# Side-chain swaps in a minibinder against ferrous iron transport protein A

The target is ferrous iron transport protein A from Aliiglaciecola.

Target sequence: MLHDTVWELPTKKVAEIVGLQSGLSDAMSNRLKEMGFCGGESIRCIKQCPFNGPKVVELGGAILSIDKEIAQNIKIKM

Starting binder: GSKKKYYVIALIIKEKGKWIQDVELTTDSKVLDEFNKPKKNSLILIKIVDSEKEAKKLYKKYEKQAEELNKQ

Backbone model:
């Protein structure tokens, strides 16, 4: 894996967003960027819900709950 | 602002291969419980503000974004 994704972000850790995976549709990529999933932004994992449940994160003053399949499309560097 | 909290919610889900966004504005803090529930192919964003004016402004913004996403 060249980059970790939000799915790999451990609880209580902060990472920097690198970008989005190229396999996302243009519409979904644009919507994620509008939410603040842009290169250089800081993202913090609040919790990982059990049984492969969603990843709960803080980004730009918002709280988000993100399913695994979406979280794996958000590249980070720790 | 600590008197009254407004929750503006954007729910993004994948239905039949297409991403859609639903938007809600509420003062009911029970919407926060949704963060812990497993939901496949979903993303929930909740913005918390203490001004009704700002909440309505965010609601309109998220509804416009939903219209653009739902056209796909």
């Amino acid at each position: 894996m060249l980059h970790d994704t939000v799915w790999e972000l451990p609880t209580k850790k902060v990472a920097e967003i690198v970008g989005l995976q190229s396999g996302l549709s243009d519409a979904m990529s644009n919507r994620l960027k509008e939410m603040g999933f842009c290169g250089g932004e800081s993202i913090r994992c609040i919790k990982q819900c059990p049984f492969n449940g969603p990843k709960v994160v803080e980004l730009g003053g918002a709280i988000l709950s993100i399913d695994k399949e979406i979280a794996q499309n958000i590249k980070i560097k720790m | 602002g600590s008197k009254k909290k407004y929750y503006v919610i954007a729910l993004i889900i994948k239905e039949k291969g297409k991403w859609i966004q639903d938007v809600e504005l509420t003062t009911d803090s029970k919407v926060l419980d949704e963060f812990n529930k497993p939901k496949k192919n979903s993303l929930i964003l909740i913005k918390i503000v203490d001004s009704e004016k700002e909440a309505k402004k965010l609601y309109k913004k998220y509804e416009k974004q939903a219209e653009e996403l739902n056209k796909q």

All structures and outcomes described here are computed predictions, and real binding may differ.

## I12P/L45I/I46M

The I12P/L45I/I46M candidate is predicted to bind less strongly than its parent, the starting design. In the parent, Ile12 rests against the target's Met28, Arg31 and Met35, Leu45 meets target Met35, Ala62 and Leu64, and Ile46 pairs its backbone with target Ile63. The candidate cannot be placed reliably. Proline may disrupt the first strand, but no swap can be blamed individually.

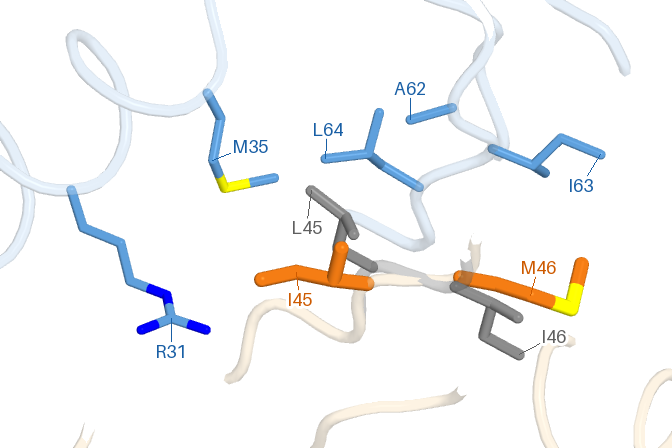
L45I/I46M near target Met35, Ala62, Ile63 and Leu64, with old side chains gray, new ones orange and target residues blue. Here and below, any dashes link polar atoms that lie close in one sampled model; a bond that most other predictions lack is treated as absent in the text.

## I12K/K40Y/I46M

I12K/K40Y/I46M is expected to make a poorer binder than the parent, again with an uncertain placement. The parent's Lys40, in a loop, only grazes target Asp67. Lysine at binder position 12 would put a charge near the target's methionines and positive Arg31, a plausible but untested cause.

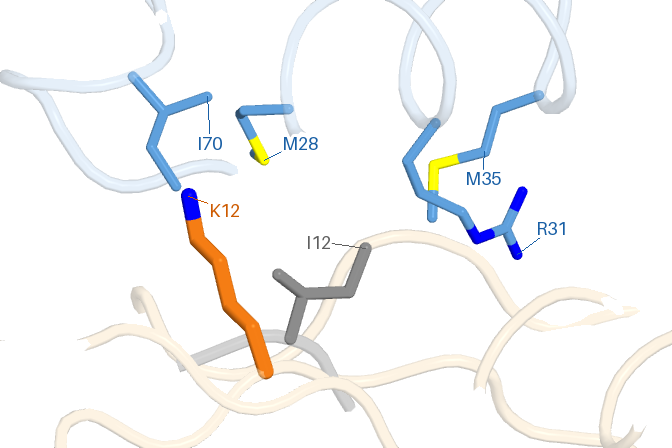
I12K, laid onto the parent's pose, beside target Met28, Arg31 and Met35.

## Q21W/F35H/N36W

With Q21W/F35H/N36W, engagement with the target will likely be impaired. The parent's Gln21 and Asn36 hydrogen-bond to target Arg31 and Lys47, respectively, while its Phe35 covers target Val56, Ile63, Leu64 and Ser65. No dependable pose emerges, so the effects of the bulky tryptophans and the polar histidine cannot be separated.

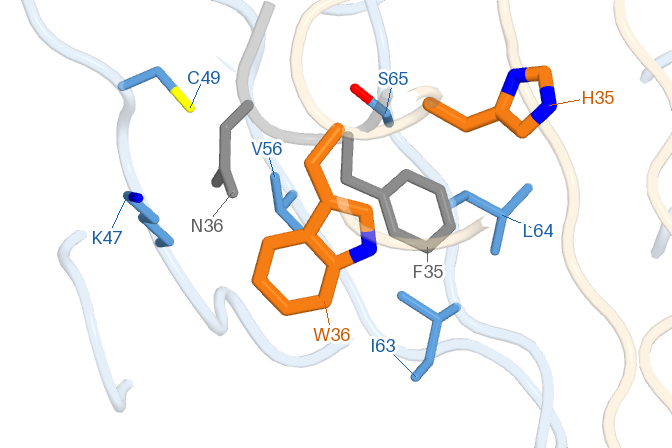
F35H/N36W near target Lys47, Cys49, Val56 and Ile63.

## L43I

Introducing L43I is predicted to raise binding. On the binder's third strand, isoleucine keeps leucine's contacts with target Met35, Leu64, Ile66 and Ile70 and also reaches Phe37. Binder Lys47 gains contact with target Ala62, while binder Gln65 loses touch with target Glu34. Branching close to the backbone suits strands and may fit this hydrophobic patch better. The candidate becomes the parent.

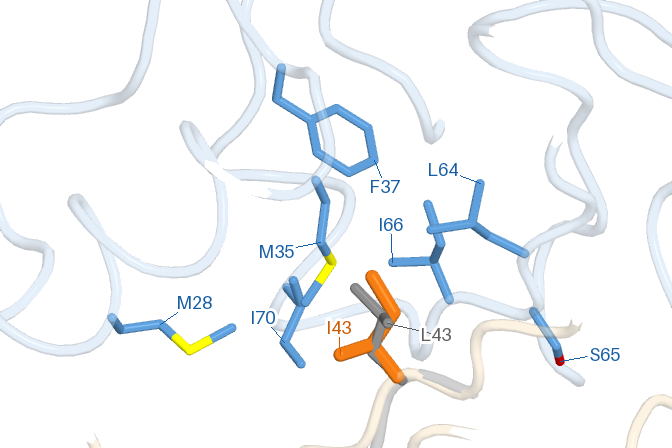
L43I among target Met35, Phe37, Leu64, Ile66 and Ile70.

## N36K

The N36K candidate is modelled as binding more strongly than the parent. Asn36, in the binder's first helix, hydrogen-bonds to target Lys47 and touches Cys49, whereas lysine finds no lasting partner. The contacts do not explain the gain, though lysine's greater preference for helices might contribute. The swap is carried forward.

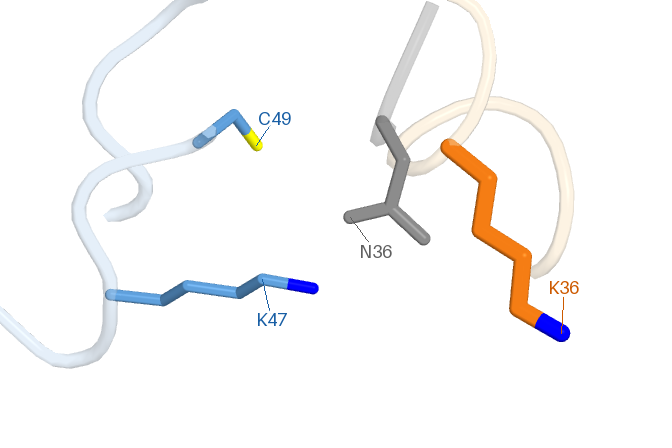
N36K beside target Lys47 and Cys49.

## Q65F

Q65F is predicted to leave a far poorer binder. Gln65, in the binder's second helix, hydrogen-bonds to target Arg31 and lies against both it and Glu34. Phenylalanine cannot make that bond, and the complex no longer has a trustworthy pose. A large nonpolar ring probably suits this charged surface badly.

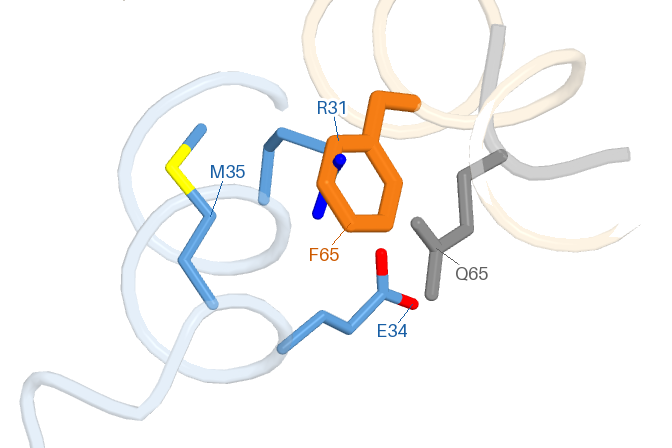
Q65F, laid onto the parent's pose, near target Arg31, Glu34 and Met35.

## F35L

If the binder takes on F35L, its engagement will likely be greatly enhanced. Phe35 touches target Ile63, Leu64 and Ser65. Leucine gives up Leu64, but the residue's backbone now hydrogen-bonds to Ser65, and neighboring binder Lys36 reaches target Cys49. A smaller hydrophobic group may let the first helix settle more comfortably against the target strand. This candidate is the new parent.

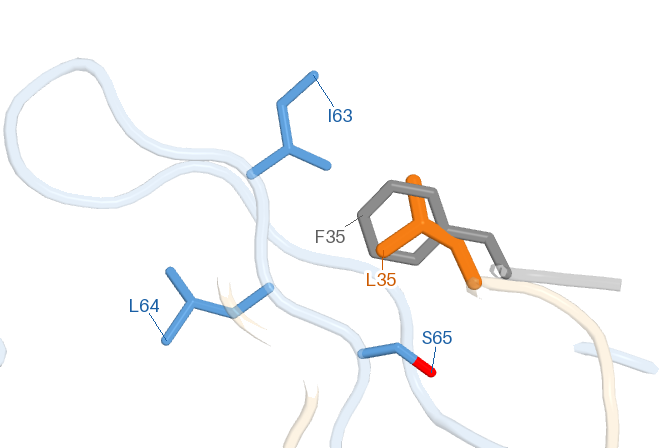
F35L against target Ile63, Leu64 and Ser65.

## L35H

Introducing L35H is expected to lower binding sharply. Histidine loses leucine's contact with target Ile63 and the backbone bond to Ser65, which it now merely brushes. Binder Lys36 also leaves target Cys49. New contacts, from binder Pro38 to target Pro54 and from binder Ile43 to target Phe37 and Leu64, do not compensate. The site appears to favor an aliphatic group over a polar ring.

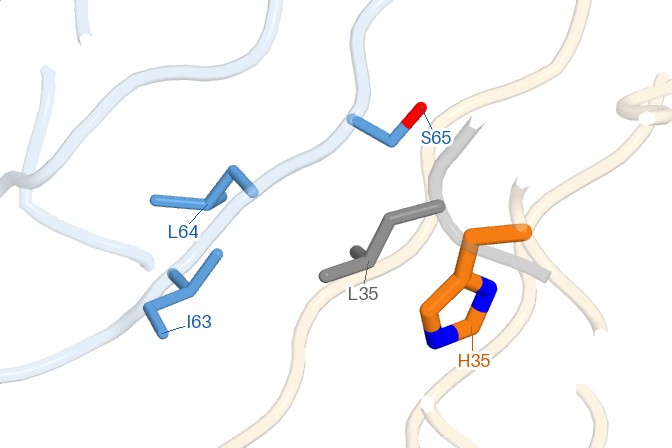
L35H beside target Ile63, Leu64 and Ser65.

## L45M

The L45M candidate is predicted to bind about as strongly as the parent. On the third strand, methionine meets the same target residues as leucine, Met35, Ala62 and Leu64, and binder Ile12 picks up contact with target Arg31. Either hydrophobic chain seems to fill the space adequately. The parent keeps leucine.

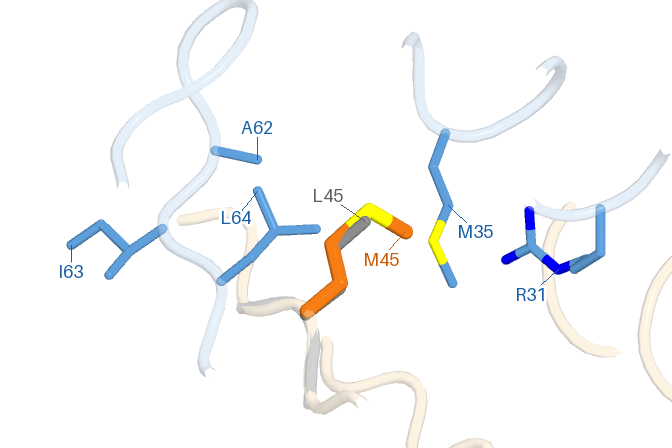
L45M near target Met35, Ala62 and Leu64.

## I43M/L45K/K47N

I43M/L45K/K47N is expected to yield a poorer binder. Binder Met43 keeps target Ile66 and Ile70 but trades Met28 and Met35 for Leu32. Binder Lys45 hydrogen-bonds to the backbone of target Met35, yet brings a charge beside Ala62 and Leu64. The shorter Asn47 loses lysine's bond to the backbone of target Gly60 and scarcely reaches Gly61 and Ala62.

Elsewhere, the binder's Ile12, Gln65 and Leu69 lose contact with target Met28, Arg31 and Ala27, respectively, with Leu69 moving to Arg31. Any of the swaps could be responsible, and none is kept.

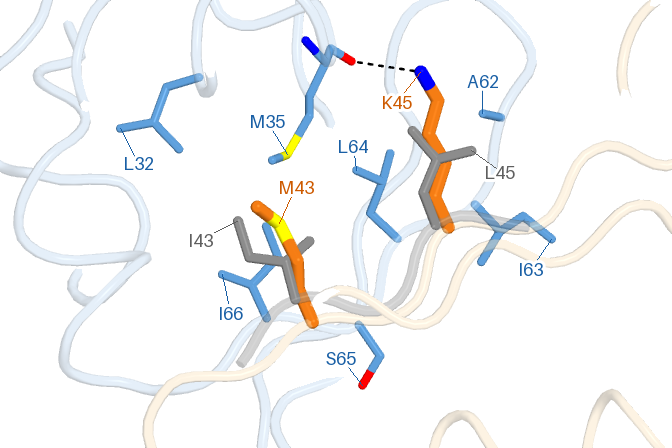
I43M/L45K near target Leu32, Met35, Ala62, Leu64 and Ile66.

## L69V

With L69V, engagement will likely be impaired. Leu69, in the binder's second helix, touches target Ala27, whereas valine meets Arg31 instead. Binder Ile43 gains target Leu64, but binder Ile12, Leu45 and Lys47 lose their links to target Met28, Met35 and Gly60, respectively. Valine is shorter and less suited to helices, which may shift the binder's seating.

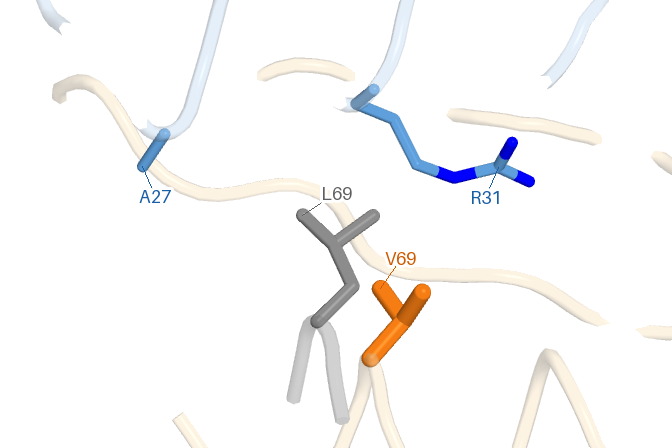
L69V near target Ala27 and Arg31.

## S42W

Introducing S42W is predicted to lower binding greatly. This third-strand residue keeps its backbone hydrogen bond with target Asp67, but binder Ile12, Ile43 and Gln65 lose contact with target Met28, Ile66 and Arg31, respectively. Tryptophan adds no contact of its own, and its bulk may disturb the surrounding fit.

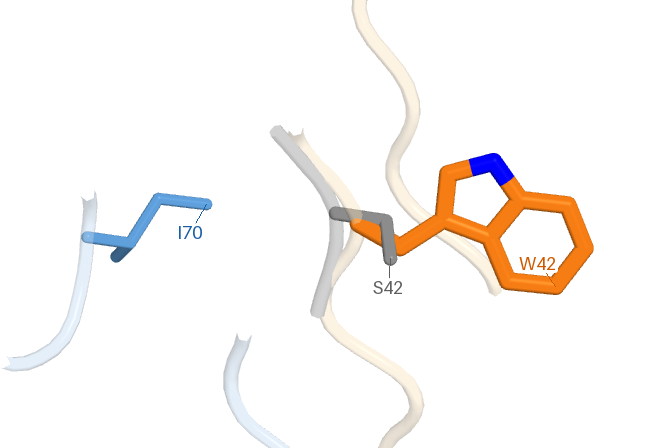
S42W with target Ile70.

## K47P

The K47P candidate is computed to bind far less strongly than the parent. The binder's Lys47 hydrogen-bonds to the backbone of target Gly60 and lies along Gly61 and Ala62, while proline holds none of these. Binder Leu45 also loses target Ala62, and gains at binder Ile43 and Gln65 do not make up the difference. Lacking both reach and a backbone NH, proline probably loosens this end of the third strand.

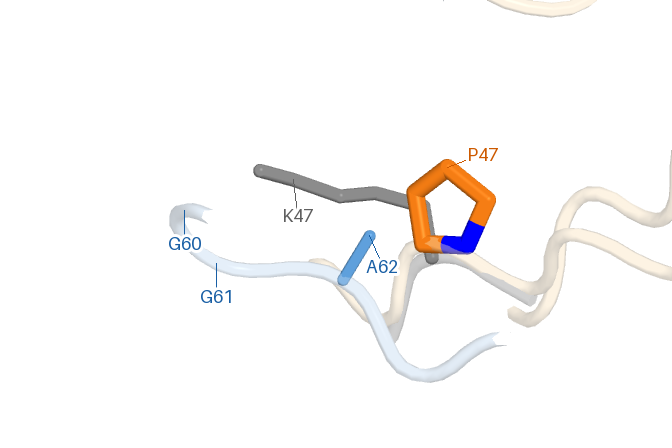
K47P near target Gly60, Gly61 and Ala62.

## Q21E/K36D/L45M

Q21E/K36D/L45M is predicted to give a better binder than the parent. On the binder's second strand, Glu21 replaces a hydrogen bond to target Arg31 with a salt bridge. Binder Asp36 exchanges lysine's contact with target Cys49 for a salt bridge to target Lys47. Binder Met45 keeps leucine's partners, while binder Ile43 shifts from target Met35 to Phe37 and Leu64.

L45M alone made little difference, so charge matching is the likelier explanation, although neither acidic swap is tested by itself. All three are carried forward.

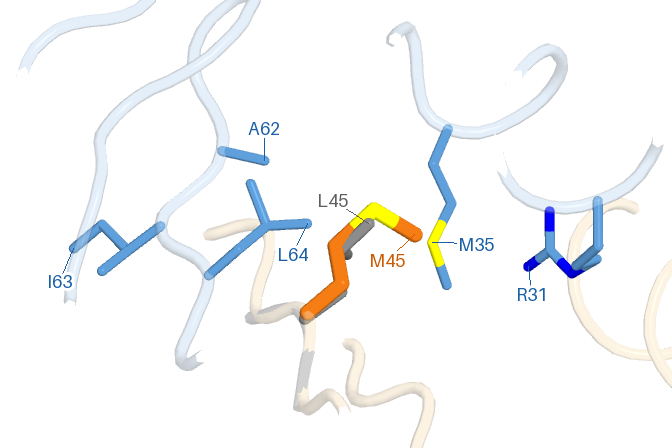
L45M, one swap of this candidate, near target Arg31, Met35, Ala62 and Leu64.

## D36N

If the binder takes on D36N, its engagement will likely be preserved. The salt bridge to target Lys47 becomes a neutral hydrogen bond. A negative charge here therefore seems dispensable, which hints that Glu21 matters more to the preceding gain without proving it. The parent keeps aspartate.

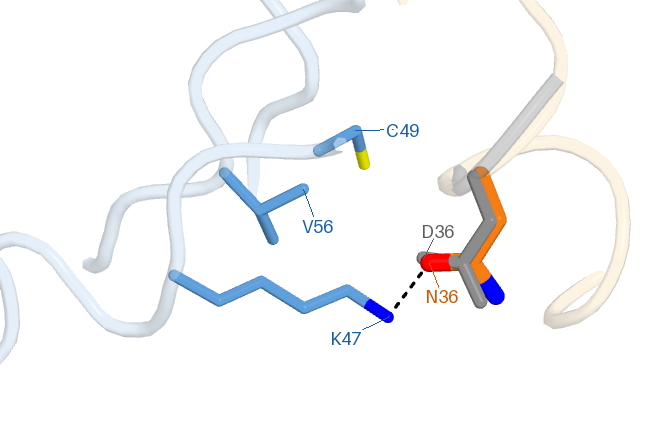
D36N near target Lys47, Cys49 and Val56.

## E21D

Introducing E21D is expected to leave binding essentially intact. The shorter aspartate no longer lies along target Arg31 but keeps the salt bridge, while binder Ile12 and Ile43 gain contact with target Arg31 and Met35, respectively. Chain length seems to matter little provided the carboxylate reaches its partner. Glutamate stays.

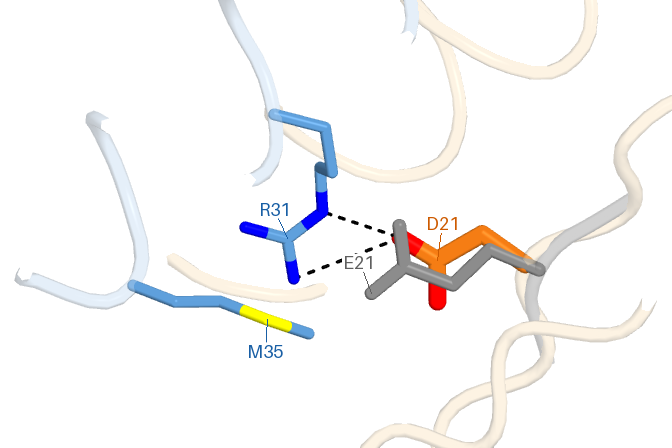
E21D beside target Arg31 and Met35.

## Q65E

The Q65E candidate is predicted to bind about as well as the parent. Glutamate keeps glutamine's contacts with target Arg31 and Glu34 and turns the hydrogen bond to Arg31 into a salt bridge. It also sets a negative charge near Glu34, so attraction and repulsion may cancel. The swap is not adopted.

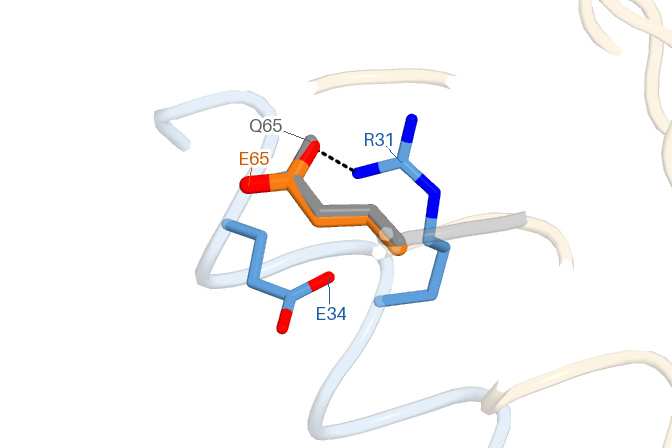
Q65E beside target Arg31 and Glu34.

## L35I

L35I is expected to leave the binder's strength much as it is. Isoleucine leans against target Val56 instead of Ile63 and Ser65, but the backbone hydrogen bond to Ser65 survives. Aliphatic character and that bond may count for more than the exact packing partner. Leucine is retained.

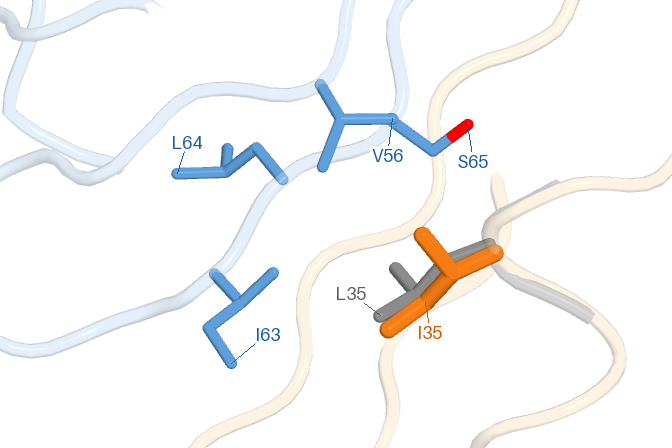
L35I near target Val56, Ile63 and Ser65.

## The final design

The best design overall carries Q21E/F35L/N36D/L43I/L45M relative to the start. It is predicted to bind far better than the starting design, and its interface is modelled with confidence.

Final binder: GSKKKYYVIALIIKEKGKWIEDVELTTDSKVLDELDKPKKNSIIMIKIVDSEKEAKKLYKKYEKQAEELNKQ

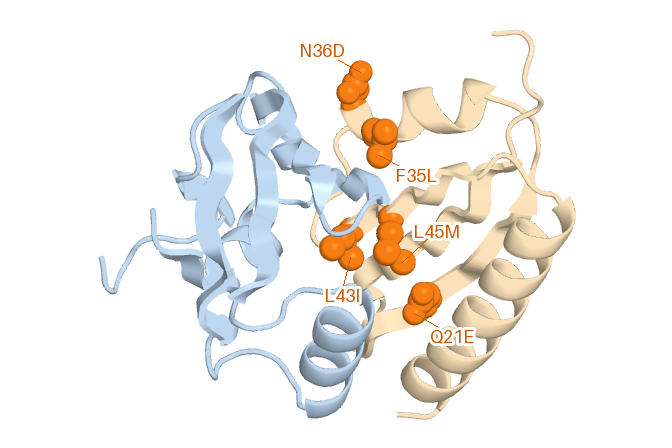
The whole final complex, with the target pale blue, the binder pale orange and side chains that differ from the start as orange spheres.

## What this target wants from a binder

The predictions favor a binder strand paired with the target's own, with the backbones of binder Ser42, Ile44 and Ile46 bonded to target Asp67, Ser65 and Ile63. Along this strand they favor small serine at 42, isoleucine at 43, and leucine or methionine at 45, the latter two positions covering the hydrophobic surface around target Leu64. Lysine at binder position 47 reaches the backbone of target Gly60.

Beside the strand, binder position 35 does best with leucine or isoleucine and a backbone bond to target Ser65. Position 36 is more permissive, accepting aspartate, asparagine or lysine. Binder Ile12 and Trp19 cover target Met28, though neither is varied alone, and leucine at binder position 69 reaches target Ala27.

Around target Arg31, the predictions favor polar partners: glutamate or aspartate at binder position 21, and glutamine or glutamate at 65. An added salt bridge need not bring a gain, particularly with a like charge nearby. The binder swaps to avoid, on these predictions, are histidine at 35, tryptophan at 42, proline at 47, phenylalanine at 65 and, less severely, valine at 69.